# Mutating a nanobody against a DUF4258 protein

The target is a DUF4258 domain-containing protein from Acetobacteraceae.

Target sequence: MPHDAERRRLQNAITQGARIVWTAHAKERSQERHISKLIAERVLRRGNIDQIEAPLNGDEAWRVVGTDNDGRRIGVVVTLKDDVCIIRIITVMALR

Starting nanobody, numbered sequentially along the chain: QVQLQESGGGLVQAGGSLRLSCAASAALSRFDLVGWYRQAPGKERAAAAAAFSDGVTAAADSVKGRFTISRDNAKNTVYLQMNSLKPEDTAVYYCAAELDGSIGYDYWGQGTQVTVSS

Predicted starting complex, target first:
Amino acid sequence: MPHDAERRRLQNAITQGARIVWTAHAKERSQERHISKLIAERVLRRGNIDQIEAPLNGDEAWRVVGTDNDGRRIGVVVTLKDDVCIIRIITVMALR
Amino acid sequence: QVQLQESGGGLVQAGGSLRLSCAASAALSRFDLVGWYRQAPGKERAAAAAAFSDGVTAAADSVKGRFTISRDNAKNTVYLQMNSLKPEDTAVYYCAAELDGSIGYDYWGQGTQVTVSS
């Protein structure tokens, strides 16, 4: 699978008990797009990474993809703050 | 453009305390994350503590129980209270912030030196 190294880093953080923190932007998108926190966090734990954005001065952002209970494709964009053991959910989206 | 300015660094004896301040040129409500990073000589810069807009705070294991981060939104200022300081806490401390809804661009201060003598 593409981005296996990044998927492993994410899984290691989850196993070590990283807290999942939602940005205000992600909470707004969750409400607008009818993607519950439970579904988004399940996609985070079980999905594959299909996109990486690597900015000059920040952490990489990873898009984790999976499906909801109705088969709708969902993307969850996260950054990982290893030093303080935090996974930040930046946004969520429905995919085609 | 957001500017961050640190203050409060200096020389302190082991066991002592310091409070660092970071003044922001924009409302703190614009940031989802504000935090303190540090870089000791010969080491990579690492997060010491972070505060998120929802009230969650986090700290690196090496400083848990000793360092406390807080925000004063009315003053647009972030604080790091550092207690029980050890020589290994000697580093340049940087304030950093990320805008809500943004990826890729963190804002950074110029840094303030903290030196802990034995």

All structures here are computed, and every change in binding reflects how a structure prediction rates the interface, with nothing measured.

## Round 1: Ala58 to Tyr, Ile103 to Asn

Can two hydrophobic contacts take more polar side chains? The nanobody's Ala58, in CDR2, rests on target Val84 and Ile86, while Ile103, in CDR3, meets target Ala61 and Ile90.

The variant is predicted to bind far worse than the starting design, our incumbent, and finds no reliable pose. Tyrosine may be too bulky, or asparagine too polar.

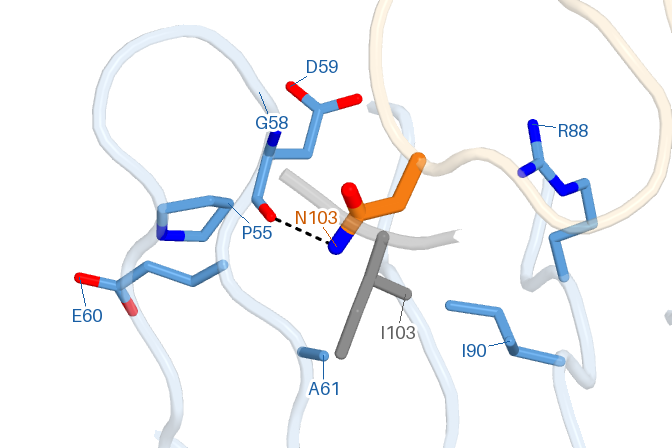
Ile103 to Asn near target Ala61 and Ile90, with the old side chain gray, the new one orange and target residues blue. These views use one predicted model apiece and draw its polar contacts as dashes; the discussion ignores those that don't recur across predictions.

## Round 2: Phe52 to His, Gly104 to Lys

What about a smaller ring and an added charge? Phe52 lies against target Val21, Ile86 and Arg88, and Gly104 makes a backbone hydrogen bond with target Gly58.

Predicted binding is about the same, so the incumbent stays. His52 keeps Val21 and bonds to the backbone of target Trp22, perhaps offsetting lost packing. Lys104 only grazes the target.

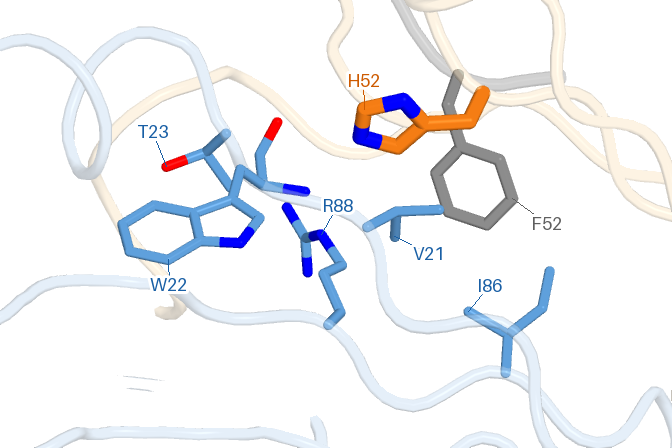
Phe52 to His beside target Val21, Trp22, Ile86 and Arg88.

## Round 3: Asp32 to Ser, Gly104 to Ser

How do two serines fare? Asp32, in CDR1, touches target Thr23 and forms a salt bridge with target Arg88. Gly104 has its backbone bond to the target.

The prediction comes out about level, and neither mutation is kept. Ser32 still touches Thr23 and hydrogen-bonds to Arg88, suggesting that the charge is dispensable. Ser104 makes little contact.

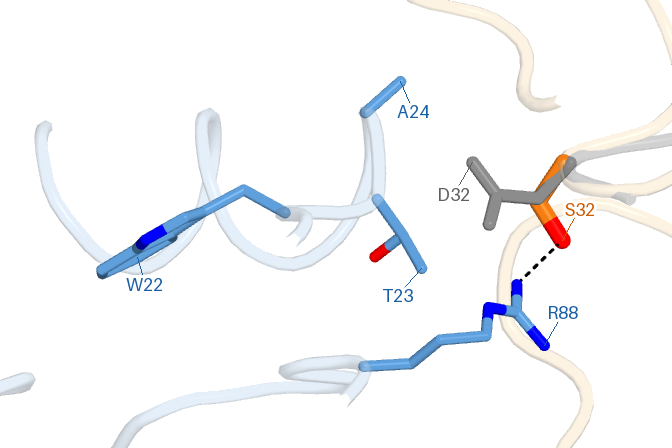
Asp32 to Ser near target Thr23 and Arg88.

## Round 4: Gly101 to Asn, Gly104 to Ser

What if two CDR3 glycines gain side chains? Gly101 brushes target His25, and Gly104 bonds to target Gly58.

This pair comes out behind in the prediction, without a dependable pose. Ser104 was tolerated in round 3, so suspicion falls on Asn101, where the loop may need glycine's flexibility.

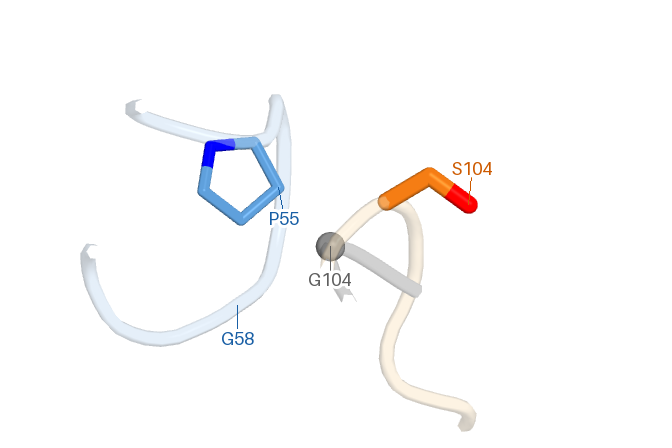
Gly104 to Ser beside target Pro55 and Gly58.

## Round 5: Val56 to Pro, Asp100 to Ser, Tyr105 to His

What happens when one close contact and two light ones change? Asp100 hydrogen-bonds to the backbone of target Ala24 and His25. Val56 skims target Arg19 and Val21, and Tyr105 skims target Asn57.

The variant is predicted to bind much worse, with its placement uncertain. Aspartate suits exposed backbone NH groups at the start of a helix, and serine may fall short, though the other mutations could contribute.

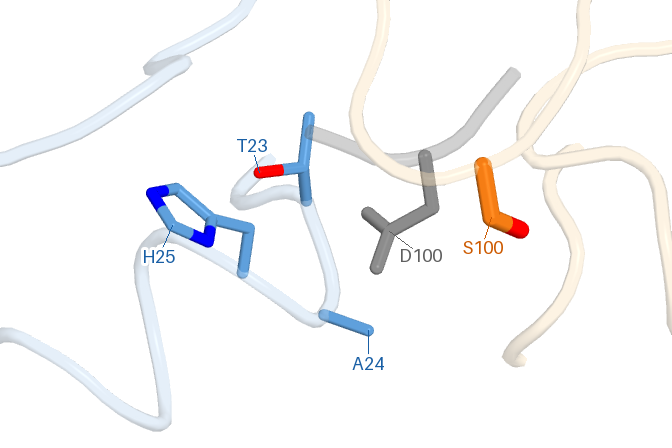
Asp100 to Ser near target Thr23, Ala24 and His25.

## Round 6: Leu33 to Val, Glu98 to Gln, Gly104 to Ser

What does neutralizing a CDR3 charge do alongside two small changes? Glu98 forms salt bridges with target Lys81 and Arg88 but sits near the target's negative Asp59. Leu33 leans on Arg88, and Gly104 bonds to target Gly58.

The trio comes out ahead in the prediction and becomes the incumbent. Gln98 hydrogen-bonds to Asp59, Lys81 and Arg88, Val33 packs against Lys81 and Arg88, and Ser104 touches only lightly. The nanobody's Ile103 also gains target Pro55. Relief of charge repulsion is a plausible reason, but no mutation is isolated.

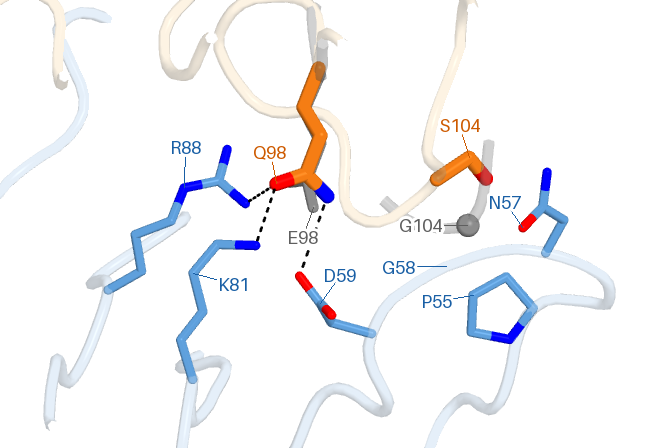
Glu98 to Gln and Gly104 to Ser among target Pro55, Gly58, Asp59, Lys81 and Arg88.

## Round 7: Asp32 to Glu, Gly101 to Leu

Is there room for longer side chains? Asp32 pairs with target Arg88, while Gly101 grazes target Thr23, His25 and Ile90.

Predicted binding is far worse, and no convincing pose emerges. Glutamate keeps the charge, so crowding at either position seems the likelier problem.

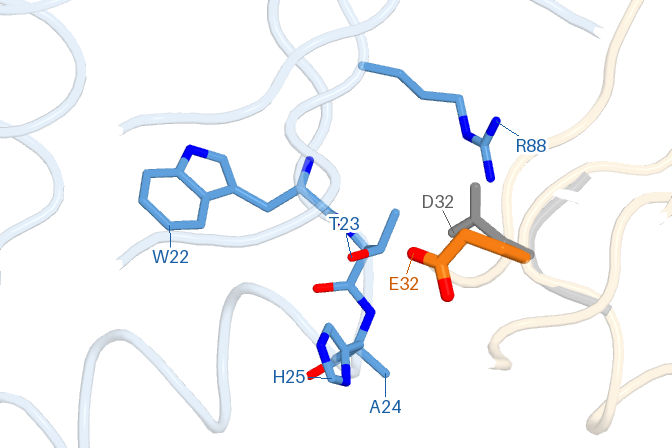
Asp32 to Glu, overlaid on the earlier pose, near target Thr23 and Arg88.

## Round 8: Asp32 to Ile, Gly101 to Pro, Ile103 to Asn

Can polar and hydrophobic roles trade places while the loop stiffens? Asp32 pairs with target Arg88, and Gly101 skims the surface. Ile103 now nestles among target Glu53, Pro55, Ala61, Thr79 and Ile90, with a backbone bond to target Asp59.

The variant falls far behind in the prediction and cannot be placed reliably. Ile32 cannot hydrogen-bond through its side chain, Asn103 offers less hydrophobic surface, and proline restricts the backbone. Any of these could be responsible.

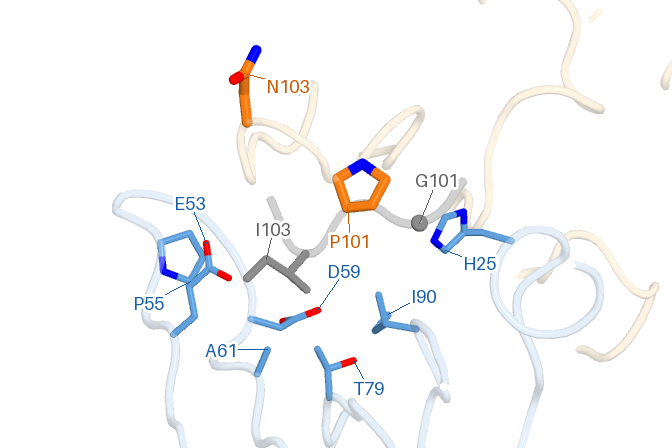
Ile103 to Asn and Gly101 to Pro, overlaid on the earlier pose, near target His25, Ala61 and Ile90.

## Round 9: Gly101 to Pro, Ile103 to Leu

How does proline fare beside a conservative swap? Gly101 lightly touches target His25, and Ile103 fills the patch around target Ala61.

This pair is predicted to bind much worse. Pro101 presses on His25, and Leu103 loses target Pro55 and Thr79. The nanobody's Asp100 also lets go of target Ala24, suggesting a shifted loop.

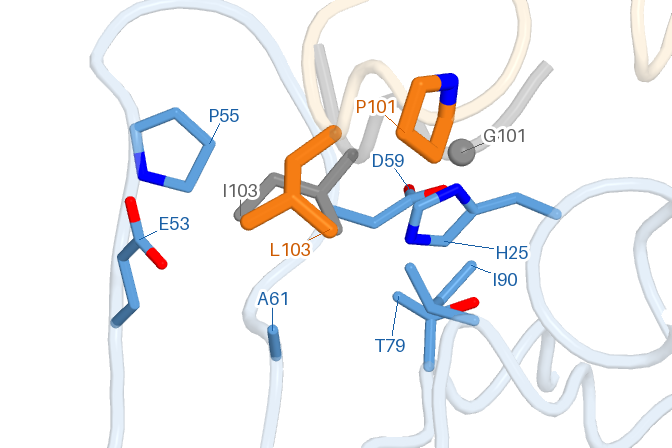
Ile103 to Leu and Gly101 to Pro near target His25, Pro55, Ala61 and Thr79.

## Round 10: Asp32 to Asn, Val33 to Ile, Tyr105 to Val

What do two mild CDR1 mutations and the removal of a ring bring? Asp32 and Val33 both meet target Arg88. Tyr105 now lies on target Asn57 and Gly58, hydrogen-bonding to Asn57's backbone and to target Asp59.

The combination comes out far behind in the prediction. Asn32 and Ile33 keep their partners, but Val105 has no lasting contact, making tyrosine's loss the likeliest cost. The nanobody's Phe52 also slips off target Lys81 and Arg88.

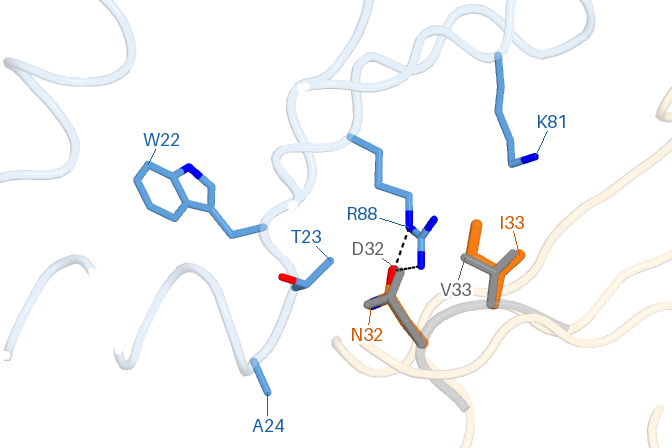
Asp32 to Asn and Val33 to Ile beside target Thr23, Lys81 and Arg88.

## Round 11: Asp32 to Leu, Phe52 to Trp

Does the area around target Arg88 suit more hydrophobic bulk? Asp32 supplies its salt bridge, and Phe52 covers it along with target Val21, Lys81 and Ile86.

The variant is predicted to bind far worse, with no settled pose. Leucine removes a polar partner for Arg88, and tryptophan may overfill the site.

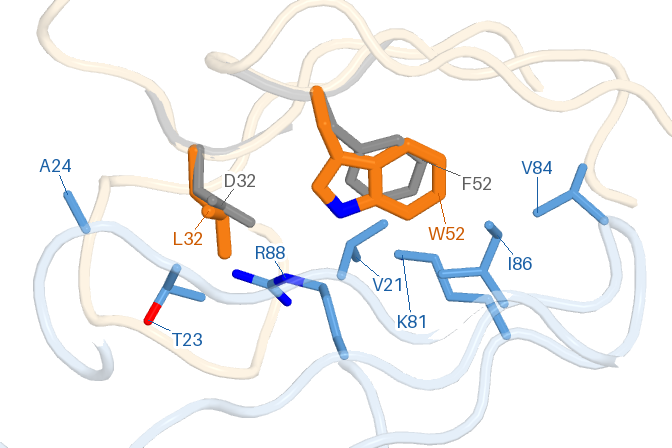
Phe52 to Trp and Asp32 to Leu, overlaid on the earlier pose, near target Val21, Ile86 and Arg88.

## Round 12: Val33 to Ala, Val56 to Asn

What happens when two valines go? Val33 packs against target Lys81 and Arg88, and Val56 against target Arg19 and Val21.

The prediction puts this variant far behind, its pose unresolved. Both mutations probably weaken packing, since even lysine and arginine offer long hydrocarbon stems.

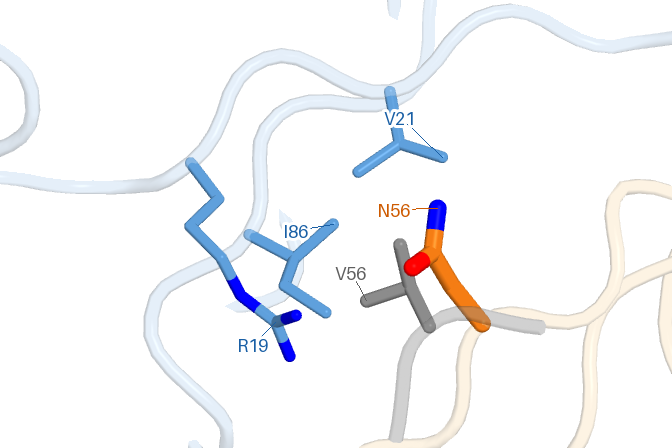
Val56 to Asn near target Arg19, Val21 and Ile86.

## Round 13: Phe52 to Val, Leu99 to Asp

Can an acid near target Arg88 pair well with a smaller CDR2 residue? Leu99 only brushes that arginine, while Phe52 spans it and target Val21, Lys81 and Ile86.

Predicted binding is much worse. Asp99 forms no salt bridge and Val52 reaches only Val21, so lost coverage may be the cause.

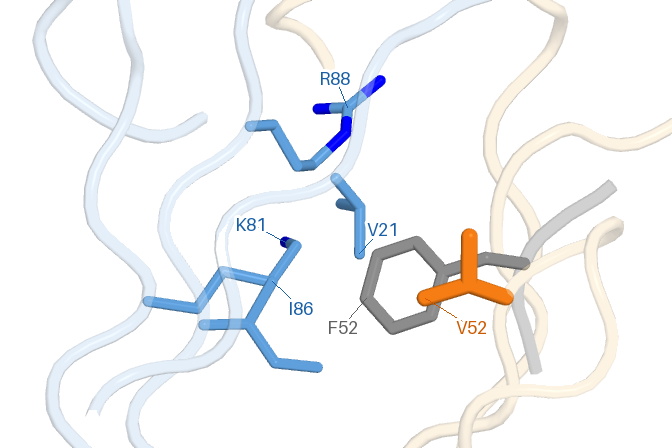
Phe52 to Val beside target Val21, Lys81, Ile86 and Arg88.

## Round 14: Asp100 to Thr, Ile103 to His, Tyr105 to Gln

How does CDR3 respond to three polar replacements? Asp100 holds target Ala24 and His25, Ile103 sits around target Ala61, and Tyr105 follows target Asn57 through Asp59.

The variant comes out far behind in the prediction. Thr100 disengages, His103 loses its backbone bond to Asp59, and Gln105 makes only glancing contact. The cost is probably shared.

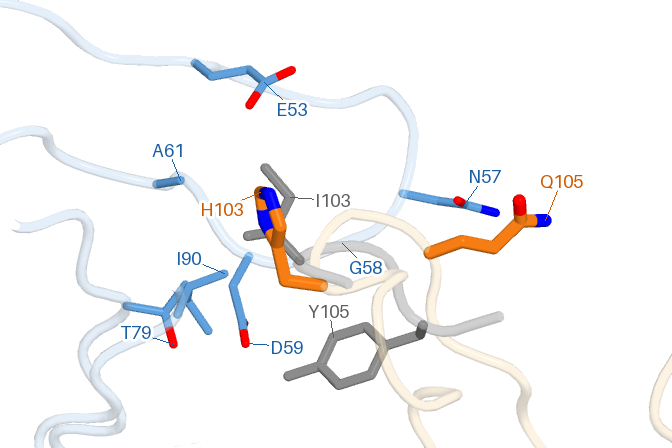
Ile103 to His and Tyr105 to Gln near target Asn57, Asp59, Ala61 and Ile90.

## Round 15: Ala59 to Arg, Gly101 to Leu

Can two lightly touching positions reach further? The nanobody's Ala59 grazes target Asp83 and Val84, and Gly101 grazes target Thr23, His25 and Ile90.

The pair is predicted to bind far worse and lacks a trustworthy pose. Every Gly101 replacement has come in a losing variant, hinting at a need for glycine, though Arg59 is not cleared.

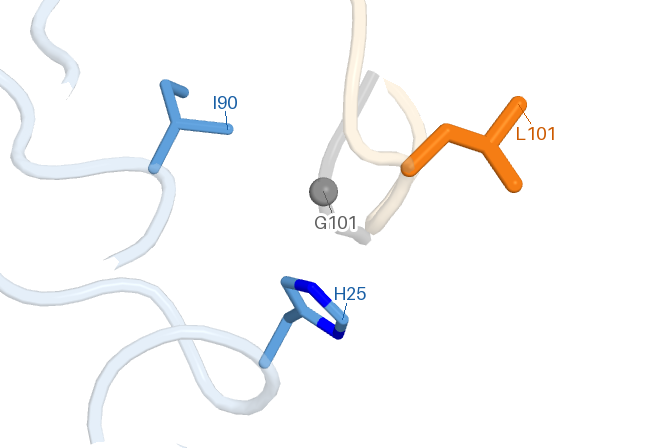
Gly101 to Leu between target His25 and Ile90.

## Round 16: Asp54 to Gly, Ala59 to Gln

What about two mutations at CDR2's edges? Asp54 skims target Val21, Trp22 and Lys27, and Ala59 skims target Asp83 and Val84.

This variant is predicted to bind better and takes over as incumbent. Gly54 has no stable contact and Gln59 stays peripheral. The nanobody's Thr57 regains a backbone bond to target Arg19 and Tyr105 settles against target Asp59, while Gln98 keeps only its bond to target Lys81. These contacts do not clearly explain the gain.

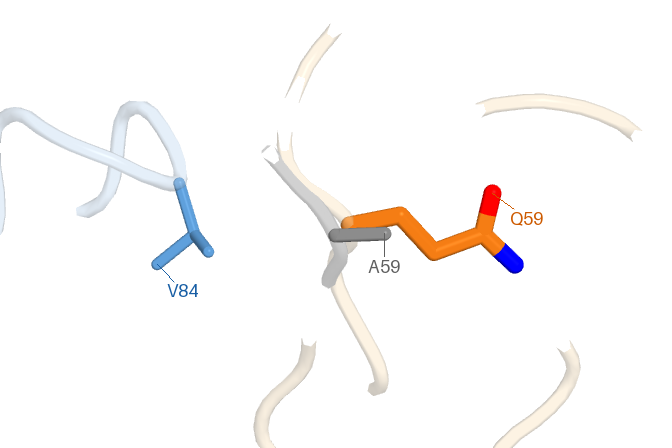
Ala59 to Gln near target Val84.

## Round 17: Gln98 to Gly, Ile103 to Asp

What if CDR3 drops one side chain and gains a charge? Gln98 bonds to target Lys81, and Ile103 occupies the patch bordered by target Glu53 and Asp59.

The variant lands far behind in the prediction, with no credible pose. Aspartate would put a negative charge on a largely hydrophobic patch flanked by acids, and glycine forfeits the Lys81 bond.

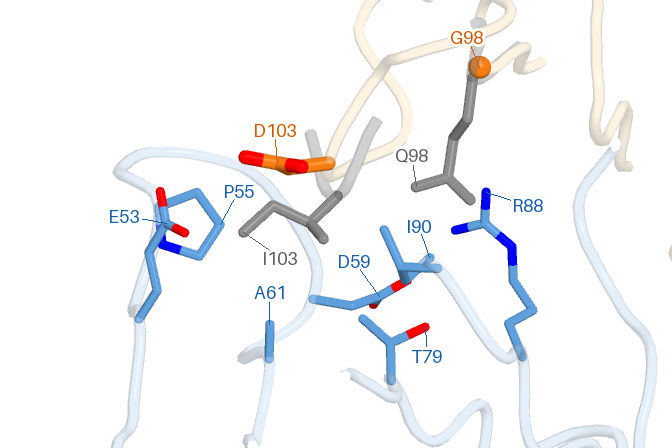
Ile103 to Asp and Gln98 to Gly, overlaid on the earlier pose, near target Glu53, Asp59 and Ile90.

## Round 18: Phe52 to Val, Leu99 to Met, Tyr105 to Ile

Can aliphatic side chains stand in for both rings? Phe52 spans target Val21, Lys81, Ile86 and Arg88, Leu99 brushes Arg88, and Tyr105 covers target Asn57 through Asp59.

The variant is predicted to bind worse. Val52 again touches only Val21, and Met99 adds little. Ile105 keeps the backbone pairing with Asn57 but loses Asp59, so the rings' reach probably matters.

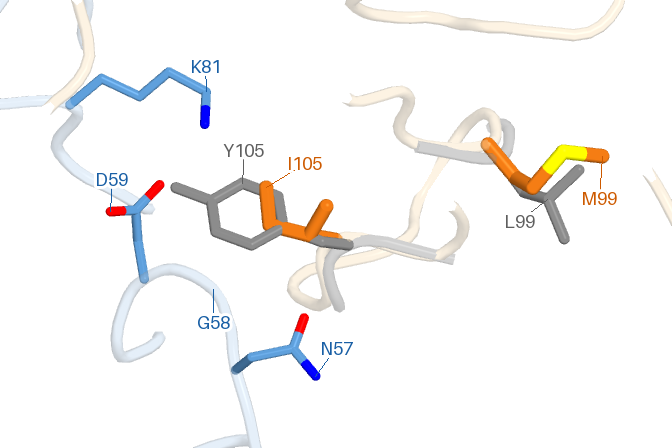
Tyr105 to Ile and Leu99 to Met near target Asn57, Gly58, Asp59 and Lys81.

## What this target wants

The best design is the round 16 incumbent, carrying Leu33 to Val, Asp54 to Gly, Ala59 to Gln, Glu98 to Gln and Gly104 to Ser. It is predicted to bind far better than the start, with a confidently modelled interface.

Final sequence: QVQLQESGGGLVQAGGSLRLSCAASAALSRFDVVGWYRQAPGKERAAAAAAFSGGVTAQADSVKGRFTISRDNAKNTVYLQMNSLKPEDTAVYYCAAQLDGSISYDYWGQGTQVTVSS

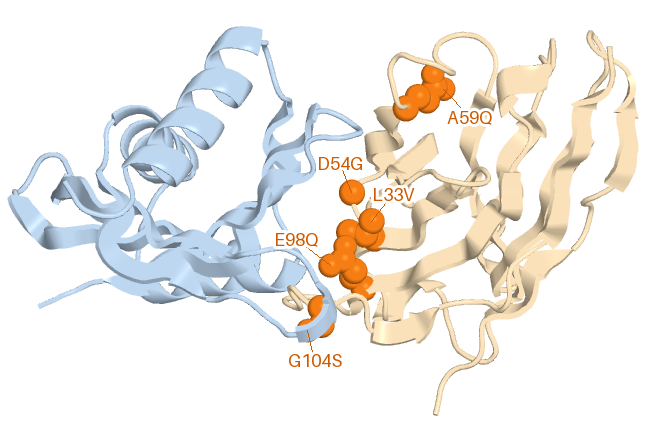
The final complex, with the target pale blue, the nanobody pale orange and the mutated side chains as orange spheres.

Because mutations always came in groups, single-position preferences are inferences. In CDR3, the predictions favor Asp100 against the backbone of target Ala24 and His25, a flexible Gly101, Ile103 on the patch around target Ala61 and Ile90, and Tyr105 along target Asn57 through Asp59. Neutral Gln98 suits the spot between the target's Lys81 and Asp59.

Around target Arg88, they favor a small polar residue at nanobody position 32, valine at 33 and a modest ring at 52. Val56 and Ala58 supply compact packing on the target's strands, while framework Tyr37 and Ala47 bond to target Lys81 and Asp83.

The predictions argue against hydrophobic bulk at nanobody position 32, valine or tryptophan at 52, side chains at 101, polar residues at 103, and giving up Asp100 or Tyr105.